# Nanobody substitutions against 7-carboxy-7-deazaguanine synthase

The target was 7-carboxy-7-deazaguanine synthase: MSIDAVLAEVSRHPTRQVCVTGGEPLAQKDAPQLLSALCDAGYEVALETSGALDISGVDPRVFRIMDLKAPSSGECGRNRWENLDCLTAKDEIKIVVASRNDYEWARETIGEHGLPARCPVLLSPAQGQIDPAELAEWILADGLEVRLQLQLHKVLWGNMRGK

The starting nanobody, numbered sequentially along its chain, was: QVQLQESGGGLVQAGSSLRLACAATGSISDFIAMGWYRQAPGKQRGMVAIIFHDGGTDYADSVKGRFTISRDNAKNTVYLQMNSLKPEDTATYYCHAIDVDESGGMIYLELYWGQGTQVTVSS

Backbone model:
Amino acid sequence: MSIDAVLAEVSRHPTRQVCVTGGEPLAQKDAPQLLSALCDAGYEVALETSGALDISGVDPRVFRIMDLKAPSSGECGRNRWENLDCLTAKDEIKIVVASRNDYEWARETIGEHGLPARCPVLLSPAQGQIDPAELAEWILADGLEVRLQLQLHKVLWGNMRGK
Amino acid sequence: QVQLQESGGGLVQAGSSLRLACAATGSISDFIAMGWYRQAPGKQRGMVAIIFHDGGTDYADSVKGRFTISRDNAKNTVYLQMNSLKPEDTATYYCHAIDVDESGGMIYLELYWGQGTQVTVSS
Repeated sequence: MSIDAVLAEVSRHPTRQVCVTGGEPLAQKDAPQLLSALCDAGYEVALETSGALDISGVDPRVFRIMDLKAPSSGECGRNRWENLDCLTAKDEIKIVVASRNDYEWARETIGEHGLPARCPVLLSPAQGQIDPAELAEWILADGLEVRLQLQLHKVLWGNMRGK
Repeated sequence: QVQLQESGGGLVQAGSSLRLACAATGSISDFIAMGWYRQAPGKQRGMVAIIFHDGGTDYADSVKGRFTISRDNAKNTVYLQMNSLKPEDTATYYCHAIDVDESGGMIYLELYWGQGTQVTVSS
């Protein structure tokens, strides 16, 4: 991967906020170097990651947005729970909710691990699988300490933006 | 979601040619780069060839003059023509794509990989 070519393309855009994402960035050996290079170039850098790999080695300047995979994903068993111990207040946890069962799992997981005390927690409705308004109503009824994030909005309200 | 599917791998004799294809499907966008990496057993995954959206290309020194990368934007497909194959070209070949998009004041840098296709070159 040519980090210089990536930096050149990123520099064509006026904004200074970059989110590195895709099919699990941390599986790529060059990802740590890319993340650091973006930070060195003066960008505010976020990383979206599945939570299945160890996140503790990521450059501390990077805002980590870590998924916790709910049961409907089929990847709930791949959550690396040890990652919770290295999250800081600048990081975020994101849970995609596709069903009432996913919501109930998320609610129990949030309580069991005290997730809001570690970092902001975002619930996102799986497009076409759950009504966002219905998810919002569940959150309000439970008084759950989370933020609702639509999947069409990538990282607009995260720690990176000072929300 | 973008999905990359490789095809065209196989077992061939040294001196032969193969053509690999990688089709992008799903939520398709104009990638800033698509390319091929390869990984032989016991080695790290290394760049083979990359083609940028402006038509520029880059090749590993070991394949220059023998391999040609091209793409068909209408089909969202990138090709690797591999001529004069050698036993040292034996590897799993992975399709790679890079997307950069701006939305809501944020640049999204998305990195994609295919599942890989095996190329084996016998002497």

Every structure and every verdict on binding came from prediction, and none from measurement.

Round 1. We began with Met106Leu and Leu109Met in the binder's CDR3. Met106 had rested on the target's Gln17, Val18 and Cys19, while Leu109 had touched Val6, Val20 and Leu34 and made backbone hydrogen bonds with Cys19 and Thr21. The variant ranked far lower than the start. No reliable complex emerged, so neither substitution could be singled out, although both kept a hydrophobic side chain.

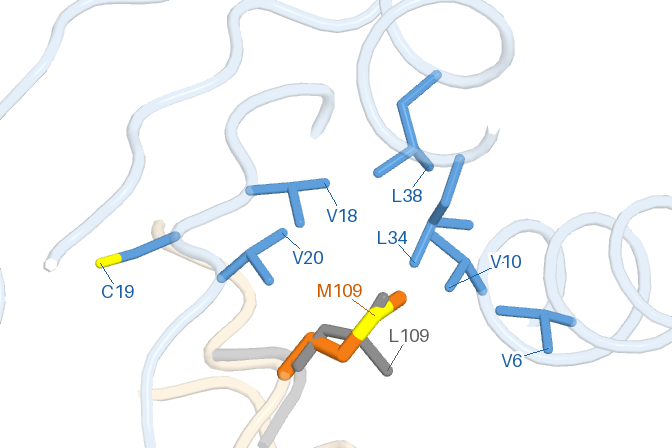
Leu109Met near the target's Val6, Val20 and Leu34, with the old side chain gray, the new one orange and target residues blue. Throughout, dashed lines are the polar contacts of just the one model drawn; some don't hold up in repeat predictions, and the text doesn't count them.

Round 2. Next came Ile107Gly and Leu111Val. Ile107 had lain against the target's Val10, His13, Thr15 and Val18, its backbone paired with Gln17 and Cys19. Leu111 had made backbone hydrogen bonds with Thr21 and Gly23. This was a much poorer predicted binder, with no dependable placement. Glycine may have both emptied a hydrophobic site and loosened the strand pairing.

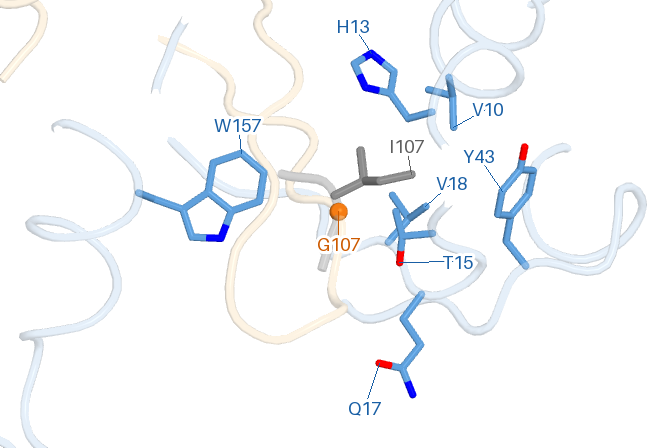
Ile107Gly beside the target's Val10, His13, Thr15 and Val18.

Round 3. Phe52Leu changed a CDR2 residue touching the target's Ala5, and Leu111Phe revisited the residue bonded to Thr21 and Gly23. The pair was computed to be favorable and became the running best. Leu52 still met Ala5. Phe111 kept the backbone bonds and added packing against Met1, Val20, Pro25, Gln28 and Leu34, while the binder's Trp113 gained contacts with Gly23 and Ala27. The ring probably filled a largely nonpolar hollow, though Leu52 may have contributed.

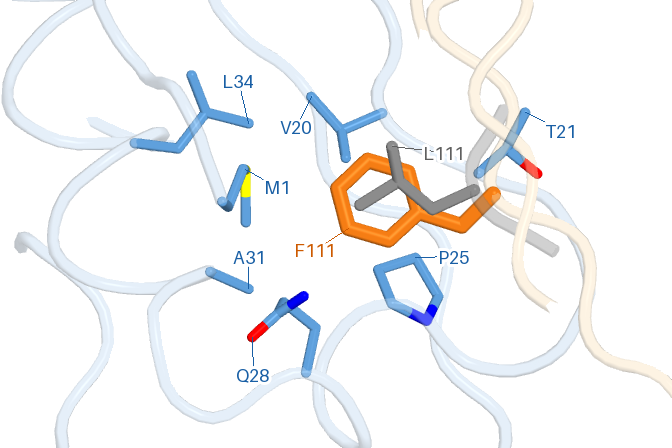
Leu111Phe among the target's Met1, Val20, Pro25, Gln28 and Leu34.

Round 4. Gly105Lys and Ile107Asn followed. The backbone of Gly105 had hydrogen-bonded to the target's Thr15, and Ile107 had nestled by Val10 and Val18. The predicted effect was strongly negative, and the binding mode became uncertain. A polar amide plausibly suited those valines badly, but the lysine could also have interfered.

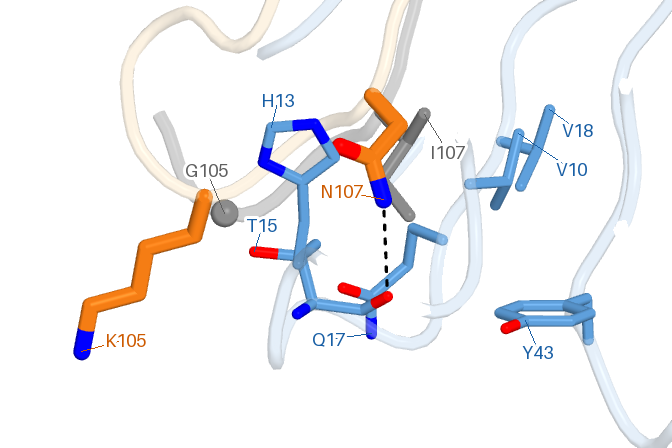
Ile107Asn and Gly105Lys near the target's Val10, His13, Thr15 and Val18.

Round 5. Leu109Ile was paired with Phe111Leu. Leu109 had touched the target's Val6, Val20 and Leu34, and Phe111 had occupied the hollow by Pro25. The rank hardly moved, so the running best stood. Ile109 gave up Leu34 but reached Val10, Val18 and Leu38, whereas Leu111 retained side-chain contact only with Val20 and Pro25. A gain at one position may have offset a loss at the other.

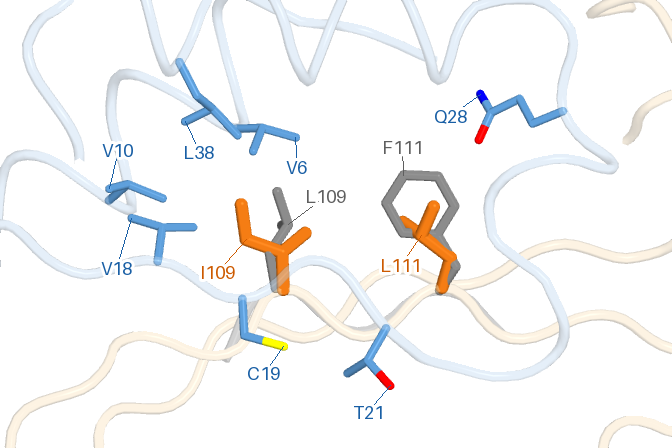
Phe111Leu and Leu109Ile with the target's Val6, Val10, Val18, Gln28 and Leu38.

Round 6. Ile32Val shortened a CDR1 residue lying on the target's Val6 and Glu9, and Glu110Gln neutralized one lying on Thr21. The predicted effect was neutral, and neither was kept. Val32 held its contacts and added Ala5, while Gln110 only grazed Thr21. The negative charge at 110 seemed dispensable.

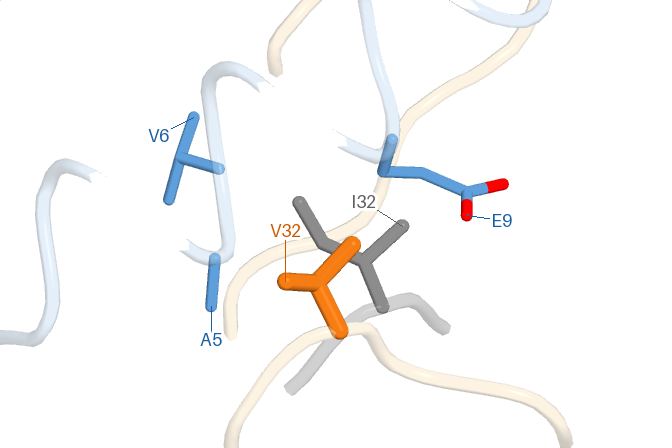
Ile32Val against the target's Ala5, Val6 and Glu9.

Round 7. Gly104Arg, at a position with no lasting target contact, came with Leu109Ile, at the site by the target's Val6, Val20 and Leu34. This design ranked higher and took over as the running best. Arg104 found no stable partner, but Ile109 again spanned Val6, Val10, Val18, Val20 and Leu38, this time with Phe111 in place. Isoleucine was the likelier contributor, since its branched shape favors a strand and appeared to fit between the target's helices and strand.

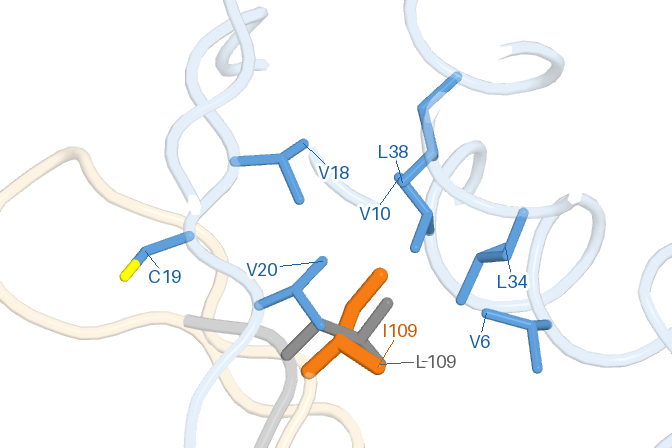
Leu109Ile among the target's Val6, Val10, Val18, Val20 and Leu38.

Round 8. Ile107Glu and Ile109Leu altered the two isoleucines that shared the target's Val10 and Val18. The result was computed to be highly unfavorable, and no convincing complex formed. Leucine had supported the interface before, so suspicion fell on glutamate, whose charge would be costly to bury.

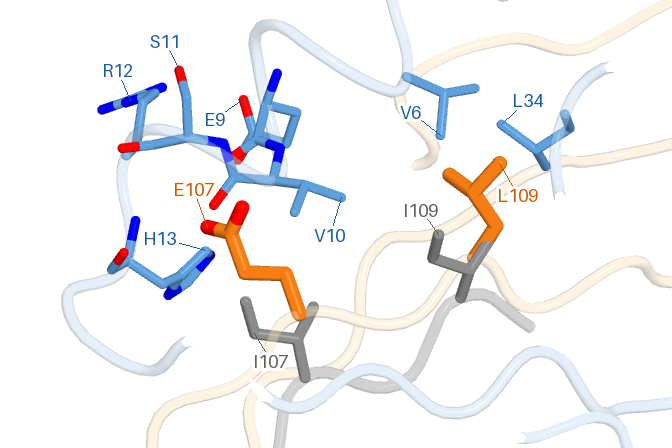
Ile107Glu and Ile109Leu, with the variant overlaid on the earlier design's pose, near the target's Val6, Val10, His13 and Leu34.

Round 9. Ile107Val trimmed the side chain by the target's Val10 and Val18, and Phe111Trp enlarged the ring by Met1, Val20 and Pro25. The variant ranked far below the running best. Backbone pairing survived, but Val107 lost Val18, and Trp111 lost Met1 and Val20 while reaching Ala31. The binder's Tyr37 and Ile98 also let go of Met1. Valine may have been too small, tryptophan too large, or both.

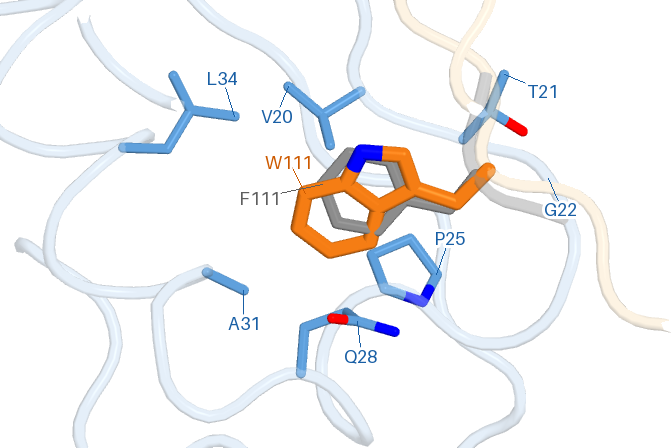
Phe111Trp near the target's Val20, Pro25, Gln28, Ala31 and Leu34.

Round 10. Ala33Thr changed a CDR1 residue without a steady target partner, and Glu110Thr changed the one on the target's Thr21. Together they gave a better predicted binder, our new running best. Thr33 made no persistent contact and Thr110 stayed on Thr21. The binder's Trp113 settled against Gly23, and Gly105 lost its bond to Thr15. These contacts did not explain the gain, though threonine's preference for strands may have helped at 110.

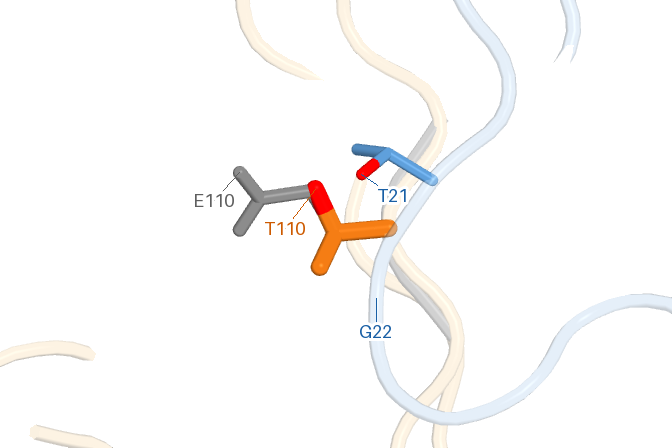
Glu110Thr beside the target's Thr21 and Gly22.

Round 11. Tyr108Arg replaced a ring resting on the target's Cys19, and Phe111Tyr added a hydroxyl to the ring by Met1 and Pro25. The predicted effect was negative. Arg108 traded Cys19 for a salt bridge with Glu48. Tyr111 kept most of the packing but lost Met1, as did the binder's Tyr37 and Ile98. As with tryptophan, a bigger ring may have disturbed the target's N-terminus, although the arginine could have been responsible too.

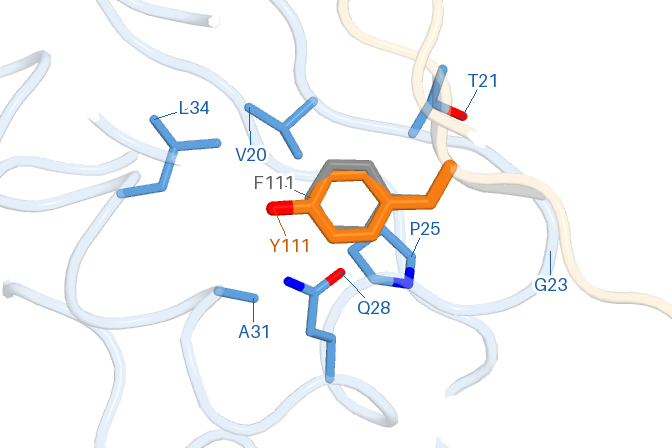
Phe111Tyr among the target's Val20, Pro25, Gln28 and Leu34.

Round 12. Met106Ile and Tyr108His changed the residues lying on the target's Gln17 to Cys19 and on Cys19, respectively. The design ranked about level and was set aside. Ile106 touched Gln17 and Trp157, His108 just brushed Cys19, and the binder's Gly105 regained its bond to Thr15. This face of the binder's strand seemed fairly forgiving.

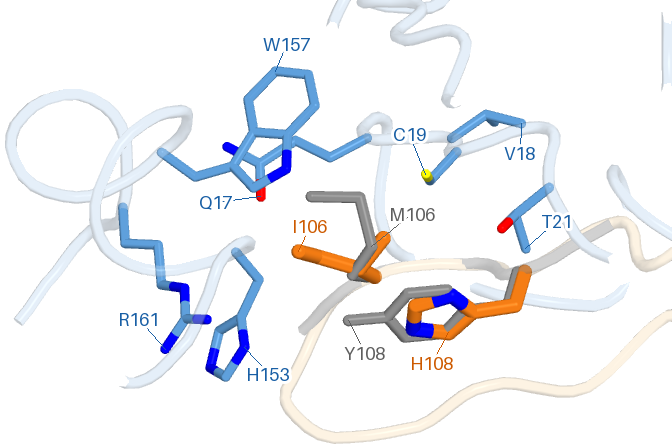
Met106Ile and Tyr108His near the target's Gln17, Cys19 and Trp157.

Round 13. Ile32Val returned, at the contact with the target's Val6 and Glu9, now with Leu52Thr at the contact with Ala5. Predicted binding was essentially unchanged, and the running best remained. Val32 again added Ala5, which Thr52 scarcely reached. The binder's Tyr37 and Ile98 lost Met1 here too, so that loss alone probably did not explain rounds 9 and 11.

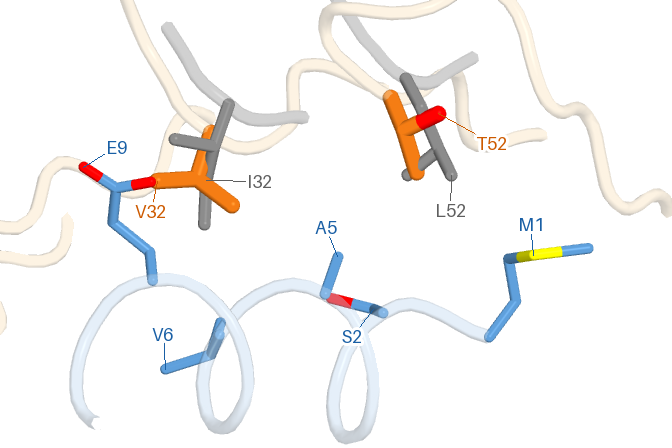
Ile32Val and Leu52Thr by the target's Ala5, Val6 and Glu9.

Round 14. Ile109Thr and Phe111Leu changed the residues covering the target's valine cluster and the Pro25 hollow. The outcome was a far poorer predicted binder. The backbone bonds held, but Thr109 packed only on Val20, and Leu111 only on Pro25 and Gln28. Leu111 had been tolerated beside isoleucine in round 5, so the smaller, polar threonine probably did much of the damage.

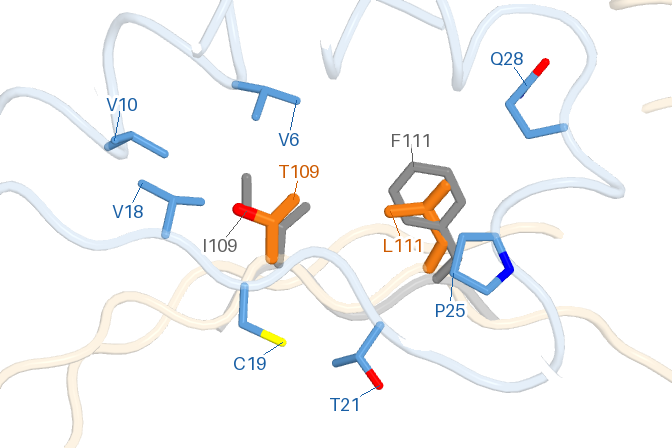
Phe111Leu and Ile109Thr with the target's Val6, Val10, Val18, Pro25 and Gln28.

Round 15. Ile109Tyr put a ring at the site by the target's Val6, Val10 and Val18, and Thr110Asp put a charge beside Thr21. The pair was computed to be very unfavorable. The nanobody docked differently, with Tyr109 on Leu148, Leu150 and Leu156 and Asp110 in a salt bridge with Arg147. Since an acidic residue had been tolerated at 110, tyrosine's bulk was the likelier cause.

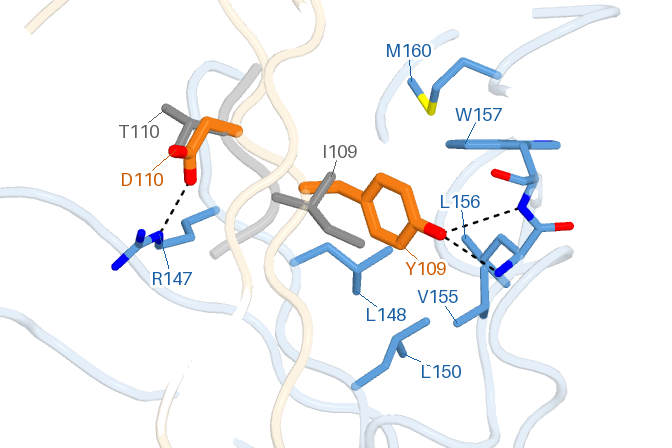
Ile109Tyr and Thr110Asp, with the old binder overlaid on the new pose, near the target's Arg147, Leu148, Leu150 and Leu156.

Round 16. Arg104Tyr replaced a residue that skimmed the target's Trp157, and Met106Ile again changed the one on Gln17 to Cys19. The computed effect was negligible, and neither was carried forward. Tyr104 met His153 and Ile106 met Gln17 and Trp157, but these peripheral contacts apparently offered no net benefit.

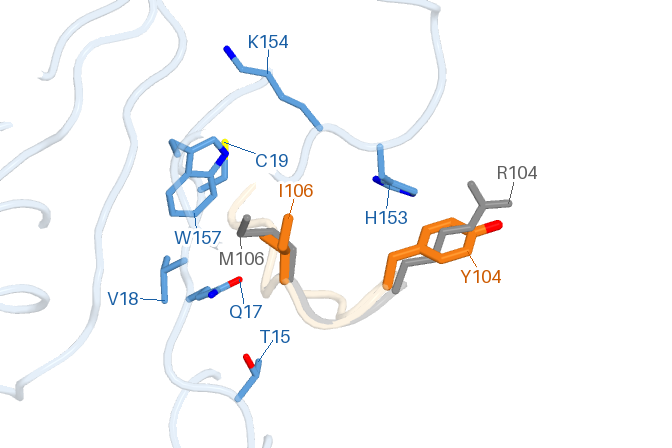
Met106Ile and Arg104Tyr near the target's Gln17, His153 and Trp157.

Round 17. Arg104Gly removed the side chain near the target's Trp157, again alongside Met106Ile by Gln17 to Cys19. The variant ranked about even with the running best, which stayed. Gly104 had no regular partner, and Ile106 touched only Gln17. With glycine and tyrosine performing alike, position 104 seemed to matter little, which strengthened the case for Ile109 in round 7.

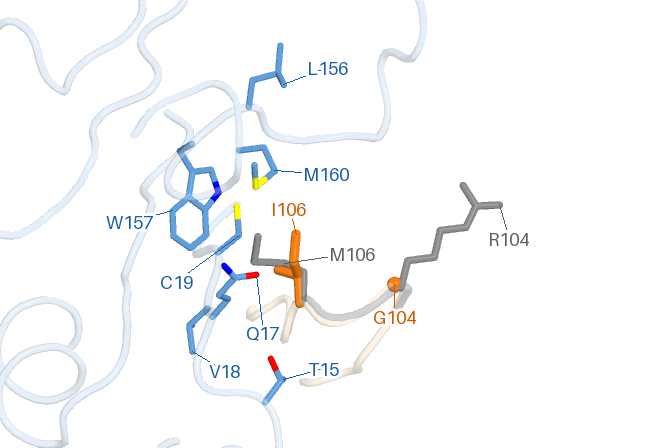
Met106Ile and Arg104Gly near the target's Gln17, Cys19 and Trp157.

Round 18. Leu52Phe restored the ring by the target's Ala5, and Thr110Ala shortened the residue on Thr21. This variant ranked lower. Phe52 added Ser2 and Ala110 still met Thr21, while the binder's Trp113 lost its packing on Gly23. The contacts gave no clear cause, though losing threonine's strand preference would fit round 10.

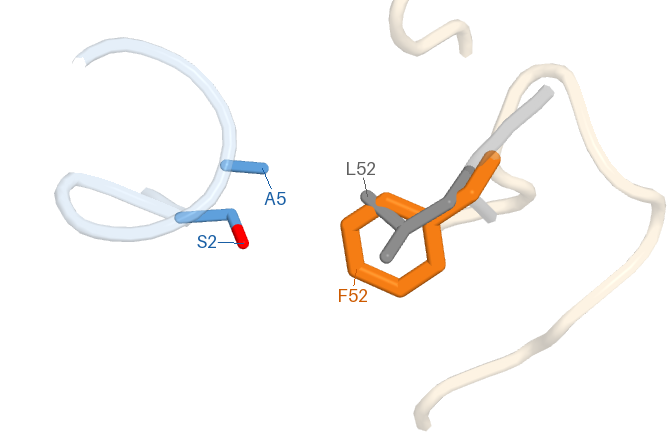
Leu52Phe beside the target's Ser2 and Ala5.

The overall best was the design from round 10, carrying Ala33Thr, Phe52Leu, Gly104Arg, Leu109Ile, Glu110Thr and Leu111Phe. It was a far better predicted binder than the start, with a confidently modelled interface.

Its sequence was: QVQLQESGGGLVQAGSSLRLACAATGSISDFITMGWYRQAPGKQRGMVAIILHDGGTDYADSVKGRFTISRDNAKNTVYLQMNSLKPEDTATYYCHAIDVDESRGMIYITFYWGQGTQVTVSS

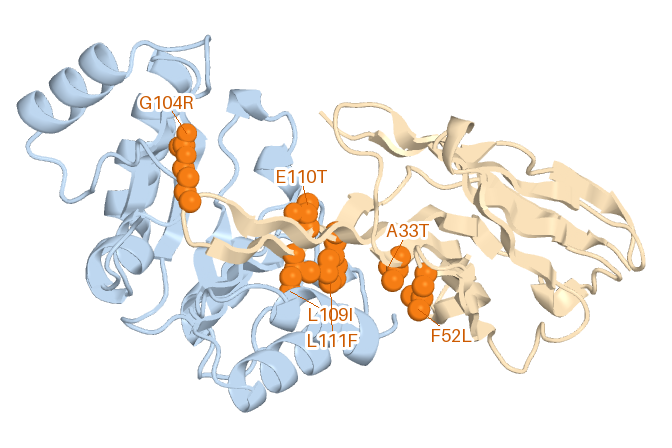
The whole final complex, with the target pale blue, the binder pale orange and side chains that differ from the start as orange spheres.

What the predictions favored against this target was a CDR3 strand whose backbone, at binder positions 107, 109 and 111, paired with the target's Gln17, Cys19, Thr21 and Gly23. Those positions needed well-fitted hydrophobic side chains: isoleucine at 107 by the target's Val10 and Val18, isoleucine at 109 between Val6, Val20 and Leu38, and phenylalanine at 111 by Pro25 and Leu34. The binder's Tyr37 and Trp113 lent framework support around the target's Gln28. Threonine was tentatively preferred at 110, while 32, 52, 104, 106 and 108 allowed some variation.

Because the substitutions came in pairs, individual effects remained inferences. Still, the predictions argued against shrinking Ile107 or making it polar or charged, against threonine, tyrosine and possibly methionine at 109, and against rings larger than phenylalanine at 111. New salt bridges did not rescue designs that disturbed this hydrophobic core.